# A minibinder for a bacterial DUF4258 protein

The binder covers a mixed surface on its target, a bacterial DUF4258 domain-containing protein: hydrophobic side chains on strands, a polar stretch of helix, and loops bearing lysine and arginine. Every structure and outcome here comes from computational prediction, with no experimental check.

Target sequence: MTEVEKFLDDIRSAALKKIIYTQHALDEMNTVEEMISKNEIKQVIFKGEIVEDYPEDKRGHSCLMFGISDKNRPVHVVCSPKKEHLWIITTYIPSKDKWKYDFKTRK

Starting binder, 72 residues: QPRYEYRGPAALAEMLREVGLDTDLVIEDEDDLDAAVEWVMELMPGVSREEVDRYLREHQAEIEARRRAALQ

Backbone model:
Amino acid sequence: MTEVEKFLDDIRSAALKKIIYTQHALDEMNTVEEMISKNEIKQVIFKGEIVEDYPEDKRGHSCLMFGISDKNRPVHVVCSPKKEHLWIITTYIPSKDKWKYDFKTRK
Amino acid sequence: QPRYEYRGPAALAEMLREVGLDTDLVIEDEDDLDAAVEWVMELMPGVSREEVDRYLREHQAEIEARRRAALQ
Repeated sequence: MTEVEKFLDDIRSAALKKIIYTQHALDEMNTVEEMISKNEIKQVIFKGEIVEDYPEDKRGHSCLMFGISDKNRPVHVVCSPKKEHLWIITTYIPSKDKWKYDFKTRK
Repeated sequence: QPRYEYRGPAALAEMLREVGLDTDLVIEDEDDLDAAVEWVMELMPGVSREEVDRYLREHQAEIEARRRAALQ
């Protein structure tokens, strides 16, 4: 099992225990332009993939996940797994100005 | 790969400000508190769970006030 596969297992295991949102994540989810639901967050966590790794994040090891939600749109989720909780740090609809067409590679 | 060493409550307060958690933690119930305690302990190995729990409970009003001020 690769380090990425192990980290993804940690993320999903933590999410099954409890998902907790930062204020910043809640603010982003509730913007009029995006209105990202908790269900879409869960879809990214359980069916998406890790596209960037942030082991040096000052708030603890985090990563960027990508998936296509049931609203048929790309969703990015930044999260950090802890032993008993998964923290959602931020989320957004990736901009075509900043991401290539696959929404996994930065322009 | 801890970035902060626990040397007392002032060090804890400083760490929270430096990483931005003093305005980003939403503590509305015991589950939120447990999650916050876990996060702090990850960032400051060597701090006891009891001490972090006490700190967050004692400073909950200040953390909430900072969070609300940051939302404006």

The binder's helix 2 lies across target I20 and W87, reaching the loop residues K18, R59, K82 and H85. The binder loop before it and helix 3 meet target Q23, while helix 1 touches target K58. All changes are to the binder, and each mutant is compared with the working design, the best so far.

## Helix 2 and the loop before it

What happens when the starting binder takes D24Q, D31E, D32Q and L43A?

Prediction: The mutant is a far poorer predicted binder, with no reliable pose. In the starting design, binder D24 hydrogen-bonds to the backbone of target Q23 and H24, D31 forms a salt bridge with target K18, D32 grazes target I20, and L43 rests on target R59. With all of these altered, none can be singled out.

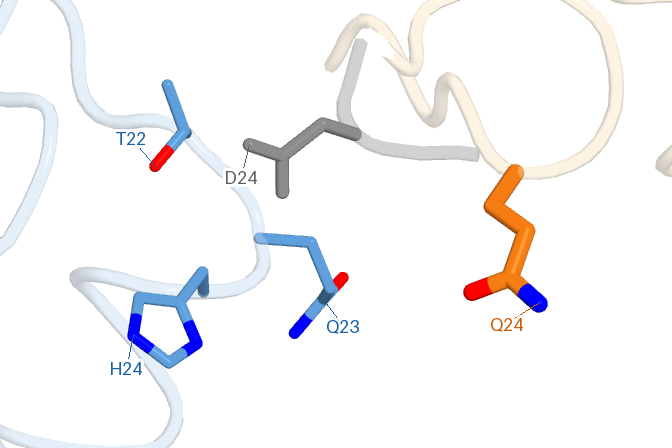
D24Q overlaid on the earlier pose near target T22, Q23 and H24, with the old side chain gray, the new one orange and target residues blue. Only one of the repeated predictions is pictured each time, with dashes for its possible hydrogen bonds; a bond that most other predictions lack is treated as absent in the text.

What about D32V with D34E, both in helix 2?

Prediction: Predicted affinity increases, and this becomes the working design. Binder V32 packs against target I20, which the aspartate only brushed, while E34 stays marginal at target H85. Binder V19 and L21 also reach target R59, though some hydrogen bonds elsewhere disappear. A nonpolar neighbor plausibly suits isoleucine better than a carboxylate does, but the changes are not separated.

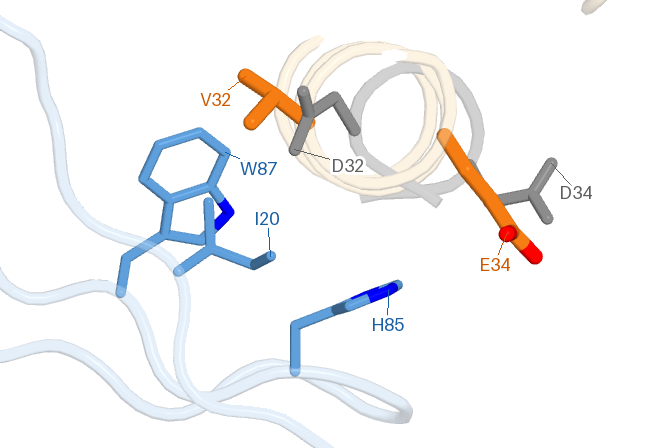
D32V and D34E beside target I20, H85 and W87.

How does the binder respond to R3E, L21F, V32M and R67N?

Prediction: It is predicted to bind far worse, and cannot be placed with confidence. Binder R3 hardly touched target K58, but L21 lay against target R59, V32 against I20, and R67 formed a salt bridge with target D27. Asparagine cannot supply that charge, and the larger phenylalanine and methionine may fit poorly.

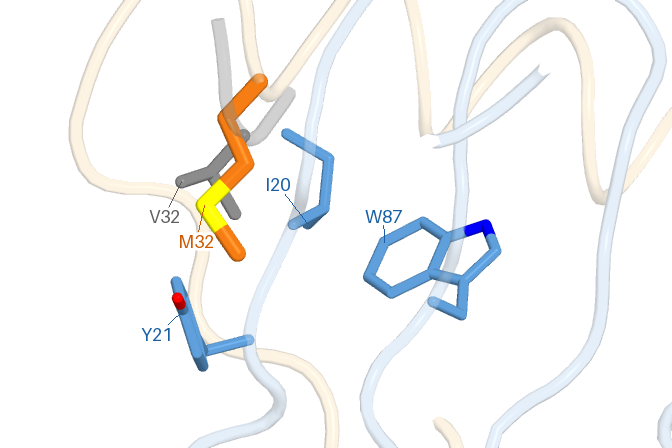
V32M near target I20, Y21 and W87.

What follows from R3A and E42L?

Prediction: The modelled interaction gets weaker. Binder position 3 gives up only a glancing contact with target K58. At binder position 42, leucine still lies against target K82 but cannot form the glutamate's salt bridge. That lost charge pair is the likelier cause.

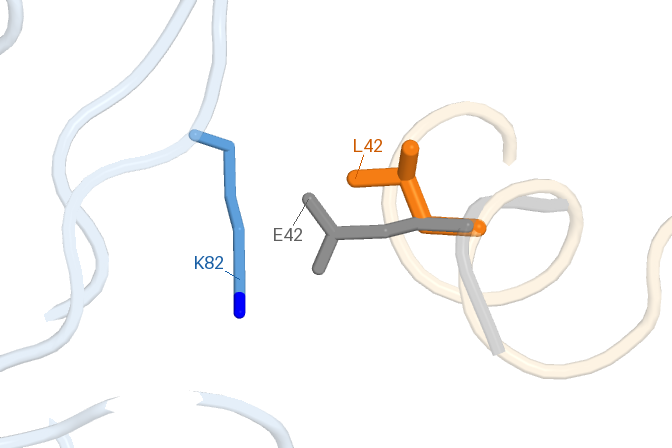
E42L next to target K82.

Suppose the changes are R7E, D31E, V32I and R66A?

Prediction: Predicted affinity decreases sharply. Binder E31 keeps the salt bridge to target K18, and positions 7 and 66 have no lasting target contact either way. I32, although larger than valine, loses touch with target I20. Binder A35 and E38 also lose hydrogen bonds to target W87 and E84, suggesting that helix 2 sits less snugly.

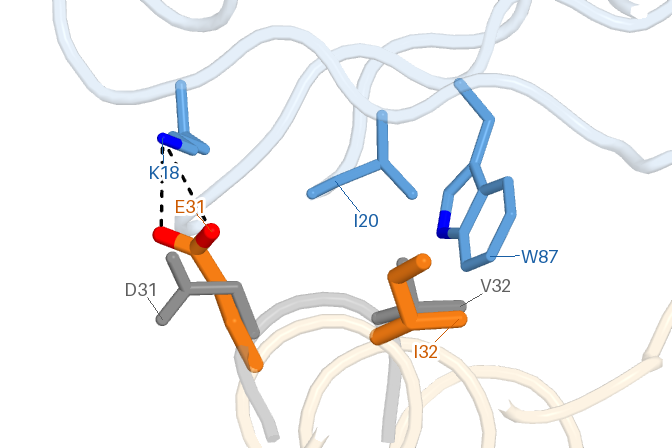
D31E and V32I with target K18, I20 and W87.

## Around target Q23, R59 and K18

What do E28K in the loop and D53E in helix 3 do?

Prediction: The pair is predicted to be advantageous, and both are carried forward. Binder E28 only skimmed target Q23 and L26, whereas K28 hydrogen-bonds to Q23. Lysine's long, flexible donor may suit this exposed glutamine. Binder position 53 stays off the target, though an indirect contribution remains possible.

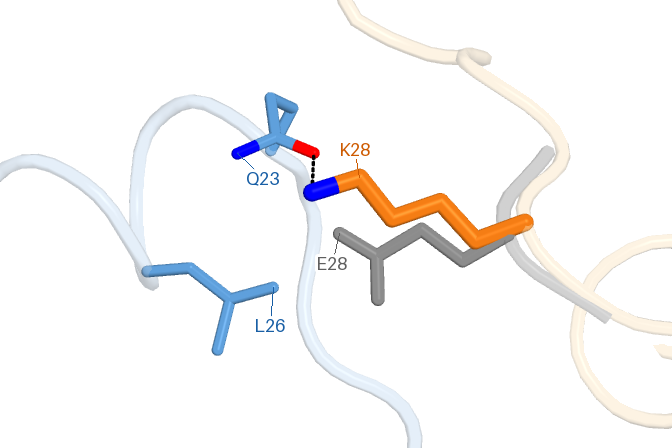
E28K near target Q23 and L26.

How does L43D fare alongside R67Y?

Prediction: The modelled interaction gets much weaker. Binder D43 leaves target R59 despite their opposite charges, which suggests that leucine's packing along the arginine is what counts there. Binder Y67 touches target Q23 and H24 and hydrogen-bonds to D27, but the salt bridge is gone. Binder V19 and L21 also lose contacts with target K58 and R59, respectively.

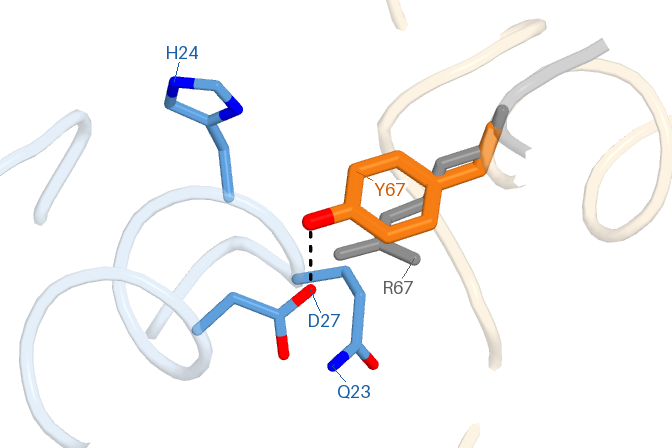
R67Y with target Q23, H24 and D27.

What if V32D and E53D restore the starting aspartates?

Prediction: This mutant is a poorer predicted binder. Binder V32 lightly touched target I20 and W87, D32 grazes only I20, and position 53 remains out of contact. The result agrees with a preference for valine beside this hydrophobic patch, without isolating it.

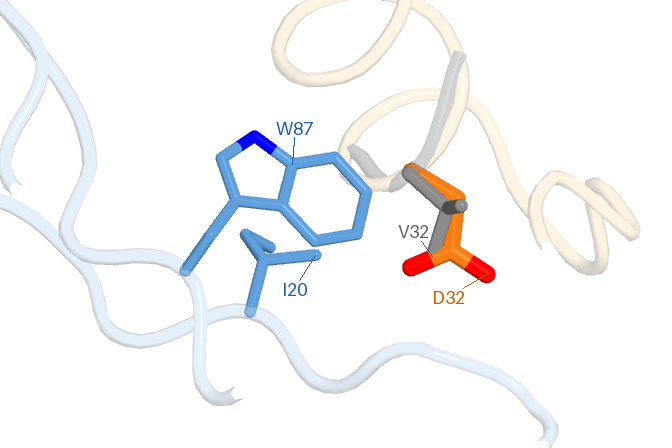
V32D beside target I20 and W87.

Now take E34Y, E38R, W39F and L43E: what happens along helix 2?

Prediction: The set is predicted to be severely damaging, and no dependable pose emerges. Binder E34 touched target H85, E38 hydrogen-bonded to H85 and the E84 backbone, and L43 leaned on target R59. Binder W39 lay among target T22, R59, K82 and W87, hydrogen-bonding to the R59 backbone. Phenylalanine lacks that donor, and arginine at 38 may repel target K82 and K83.

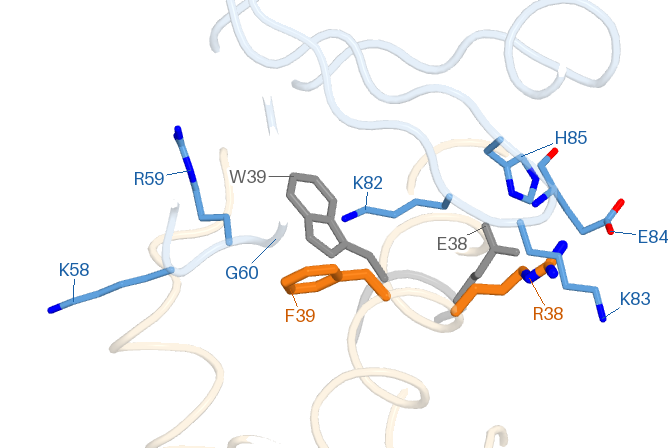
W39F and E38R overlaid on the earlier pose, near target R59, K82, E84 and H85.

What comes of L21K, D31T, A35I and L43Y?

Prediction: Predicted affinity decreases greatly, again without a trustworthy pose. Binder A35 nestled against target I20, H85 and W87, where isoleucine may be too bulky. Threonine cannot reproduce binder D31's salt bridge to target K18. Both binder leucines that met target R59 are also replaced, one by a lysine of like charge to the arginine.

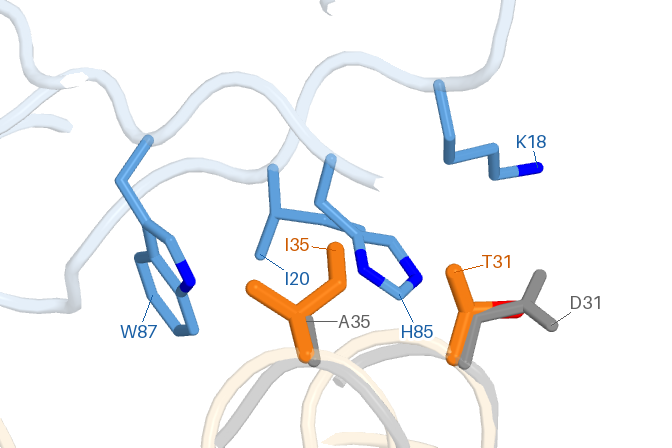
A35I and D31T overlaid on the earlier pose, near target K18, I20, H85 and W87.

And K28N together with D31M?

Prediction: The mutant is predicted to bind much worse, and it docks differently. Binder N28 loses the hydrogen bond to target Q23. M31, with no charge to offer target K18, lies instead against target K42, Q43, F46 and K47. The original polar pairings may help specify where the binder sits.

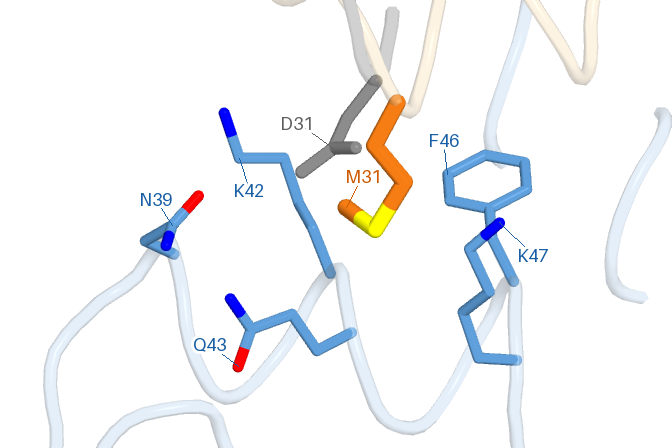
D31M with the binders superimposed, near target K42, Q43, F46 and K47.

## The rim of the interface

What is the effect of V19L, T23S, A36S and M41L?

Prediction: The modelled interaction gets stronger, and this mutant becomes the working design. Binder L19 packs against target K58 and R59, as valine did, perhaps fitting their long aliphatic stems better. Binder S23 just reaches target Q23, S36 touches target W87 more lightly than alanine did, and L41 stays clear. Binder L71 gains target D27, while L21 loses R59. These small shifts do not identify the source of the gain.

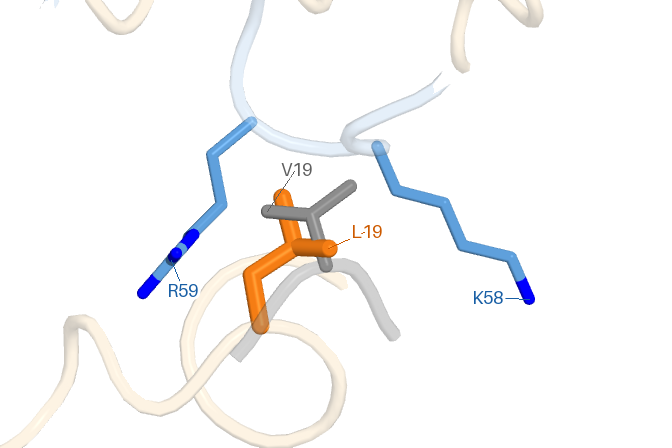
V19L against target K58 and R59.

What do S23L, D24Y, A35Q and R67H bring?

Prediction: The result is a much poorer predicted binder with a shifted pose. Binder L23 brushes target H24 instead of Q23, Y24 adds packing on target H24 and I89, and Q35 hydrogen-bonds to target H85. However, binder H67 trades the salt bridge to target D27 for a hydrogen bond, and binder L25 and W39 lose target W87 and T22, respectively. The larger side chains may gain local contacts by displacing the rest.

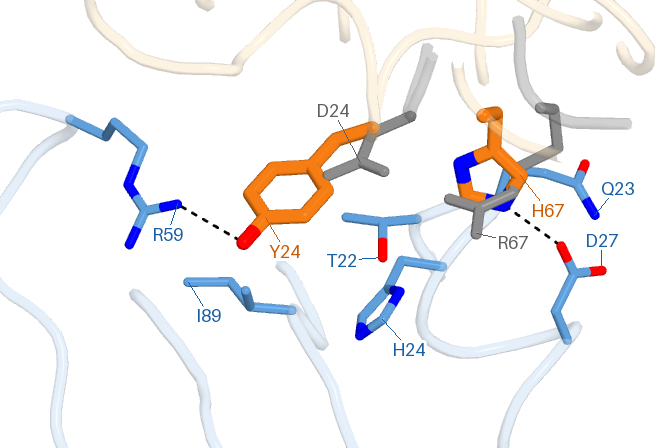
D24Y and R67H near target T22, Q23, H24, D27 and I89.

How do D22E in the loop and R66A in helix 3 turn out?

Prediction: Predicted affinity decreases. Neither binder position holds a target contact before or after. Binder R67 slips off target H24 while L21 regains target R59, so the contacts give no clear explanation.

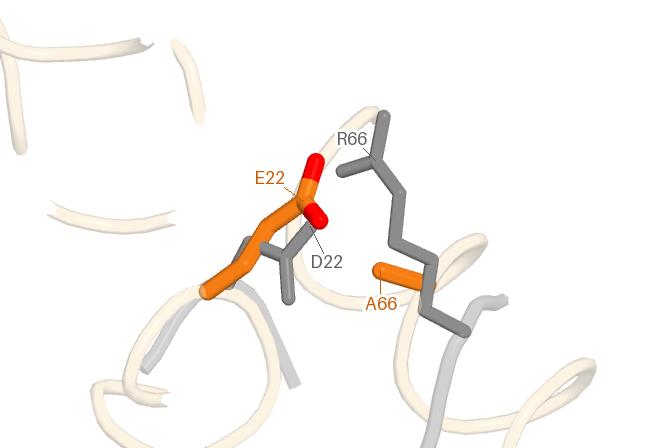
D22E and R66A, with no target residue close enough to draw.

What about E14R in helix 1 and P45T just after helix 2?

Prediction: They are predicted to be highly damaging, and the pose moves. Neither position engages the target in either form, yet binder L19 loses target R59, E42 its packing on K82, and R67 its packing on Q23. Reversing a charge or removing a rigid proline may disturb the binder's own shape.

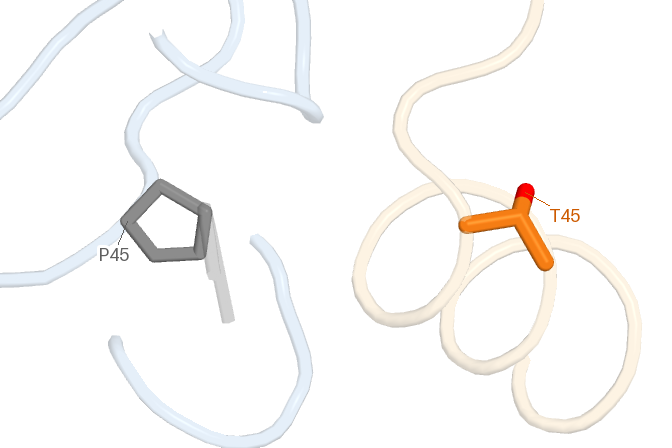
P45T with the binders superimposed and no target residue close enough to draw.

Where do M44F and E51D lead?

Prediction: The mutant is predicted to bind worse. Both positions remain off the target, but binder L25 loses target W87, and L21 replaces L19 against target R59. A rigid ring at binder position 44 could alter internal packing, though the effect is not isolated.

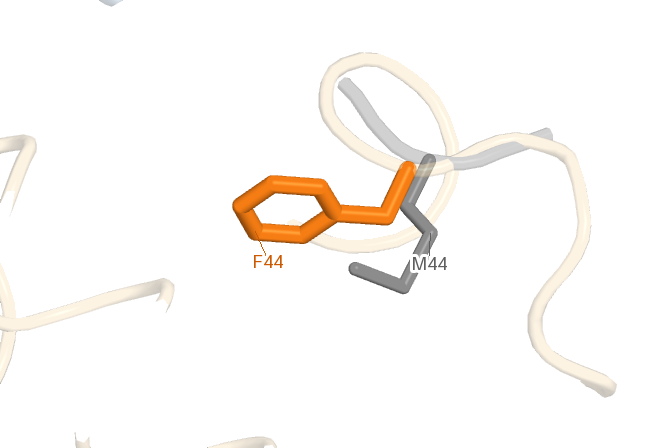
M44F, with no target residue close enough to draw.

## Near target K18, I20 and W87

What happens with glutamate at both binder 28 and 31, through K28E and D31E?

Prediction: The modelled interaction gets weaker. Binder K28, by now only brushing target Q23, gives way to a glutamate that skims target L26. Binder E31 preserves the salt bridge to target K18, while R67 loses target H24. Either the charge reversal or the longer acid could be responsible.

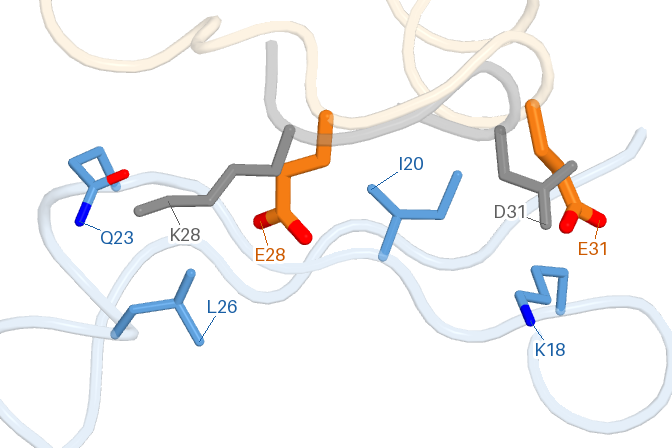
D31E and K28E near target K18, I20, Q23 and L26.

How does the binder take L19V, S23P, V32D and S36G?

Prediction: Predicted affinity decreases steeply. Binder V19 still meets target K58 and R59, D32 and G36 keep their faint contacts, and P23 leaves target Q23. Binder D24 loses its backbone hydrogen bond to Q23, W39 loses target T22, and L71 loses D27. Proline may distort the loop, and glycine may loosen helix 2.

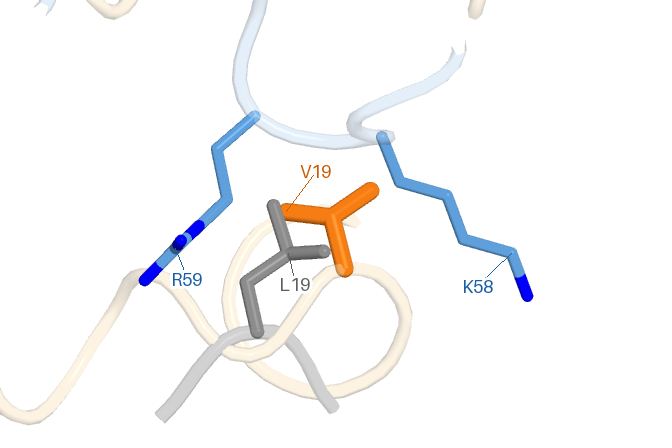
L19V against target K58 and R59.

What do V32L and S36R do in helix 2?

Prediction: The mutant is predicted to bind far worse, and its position on the target is uncertain. Binder V32 and S36 both grazed target W87, with V32 also near I20. Such light contact need not mean spare room: the longer side chains may crowd this patch.

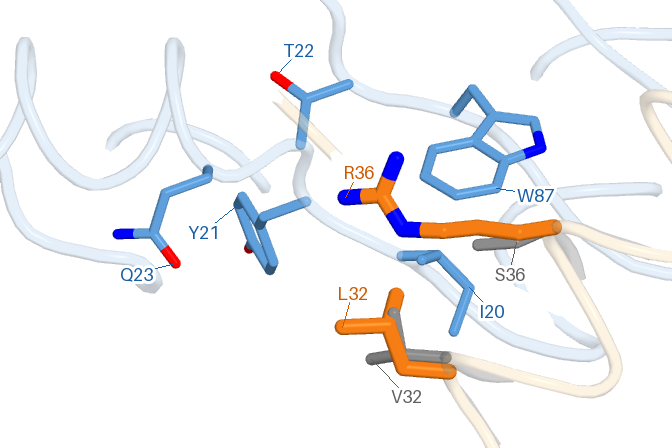
V32L and S36R near target I20, Y21, T22, Q23 and W87.

## The interface as a whole

The best design is the mutant that introduced V19L, T23S, A36S and M41L, and it also inherits E28K, D32V, D34E and D53E. It is a far better predicted binder than the start, with a confidently modelled interface.

Final sequence: QPRYEYRGPAALAEMLRELGLDSDLVIKDEDVLEASVEWVLELMPGVSREEVERYLREHQAEIEARRRAALQ

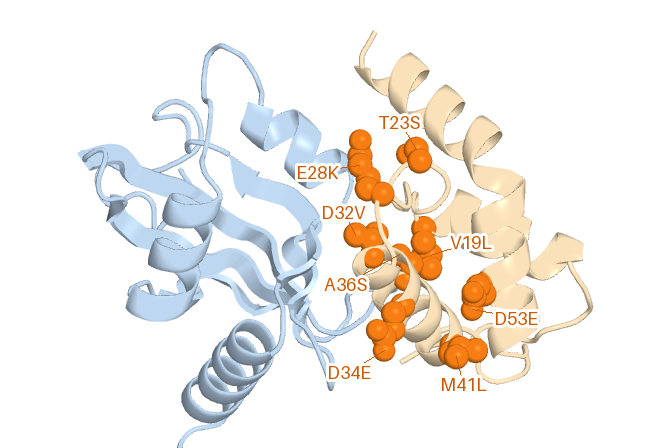
The final complex, with the target pale blue, the binder pale orange and side chains that differ from the start as orange spheres.

What does this target want? Since every mutant combines changes, preferences at single positions remain inferences. The predictions favor a close nonpolar fit over target I20 and W87: a small A35 and a compact V32 on the binder, with L25 alongside and a small residue at 36. Binder W39 supplies both a broad ring and a donor for the backbone of target R59. Leucines at binder 19 and 43 lie against target R59, with L19 also covering K58.

Around that center, the predictions favor matched charges: binder D31 with target K18, E42 with K82, and R67 with D27. Binder E38 sits against target H85, the D24 backbone pairs with target Q23, and position 28 does better in designs with lysine than with glutamate.

They weigh against extra bulk at binder 32, 35 and 36, acids at 32 or 43, and neutral replacements for the salt-bridge partners. They also favor caution at binder M44, P45 and R66, since mutants altered away from the target can still lose predicted affinity.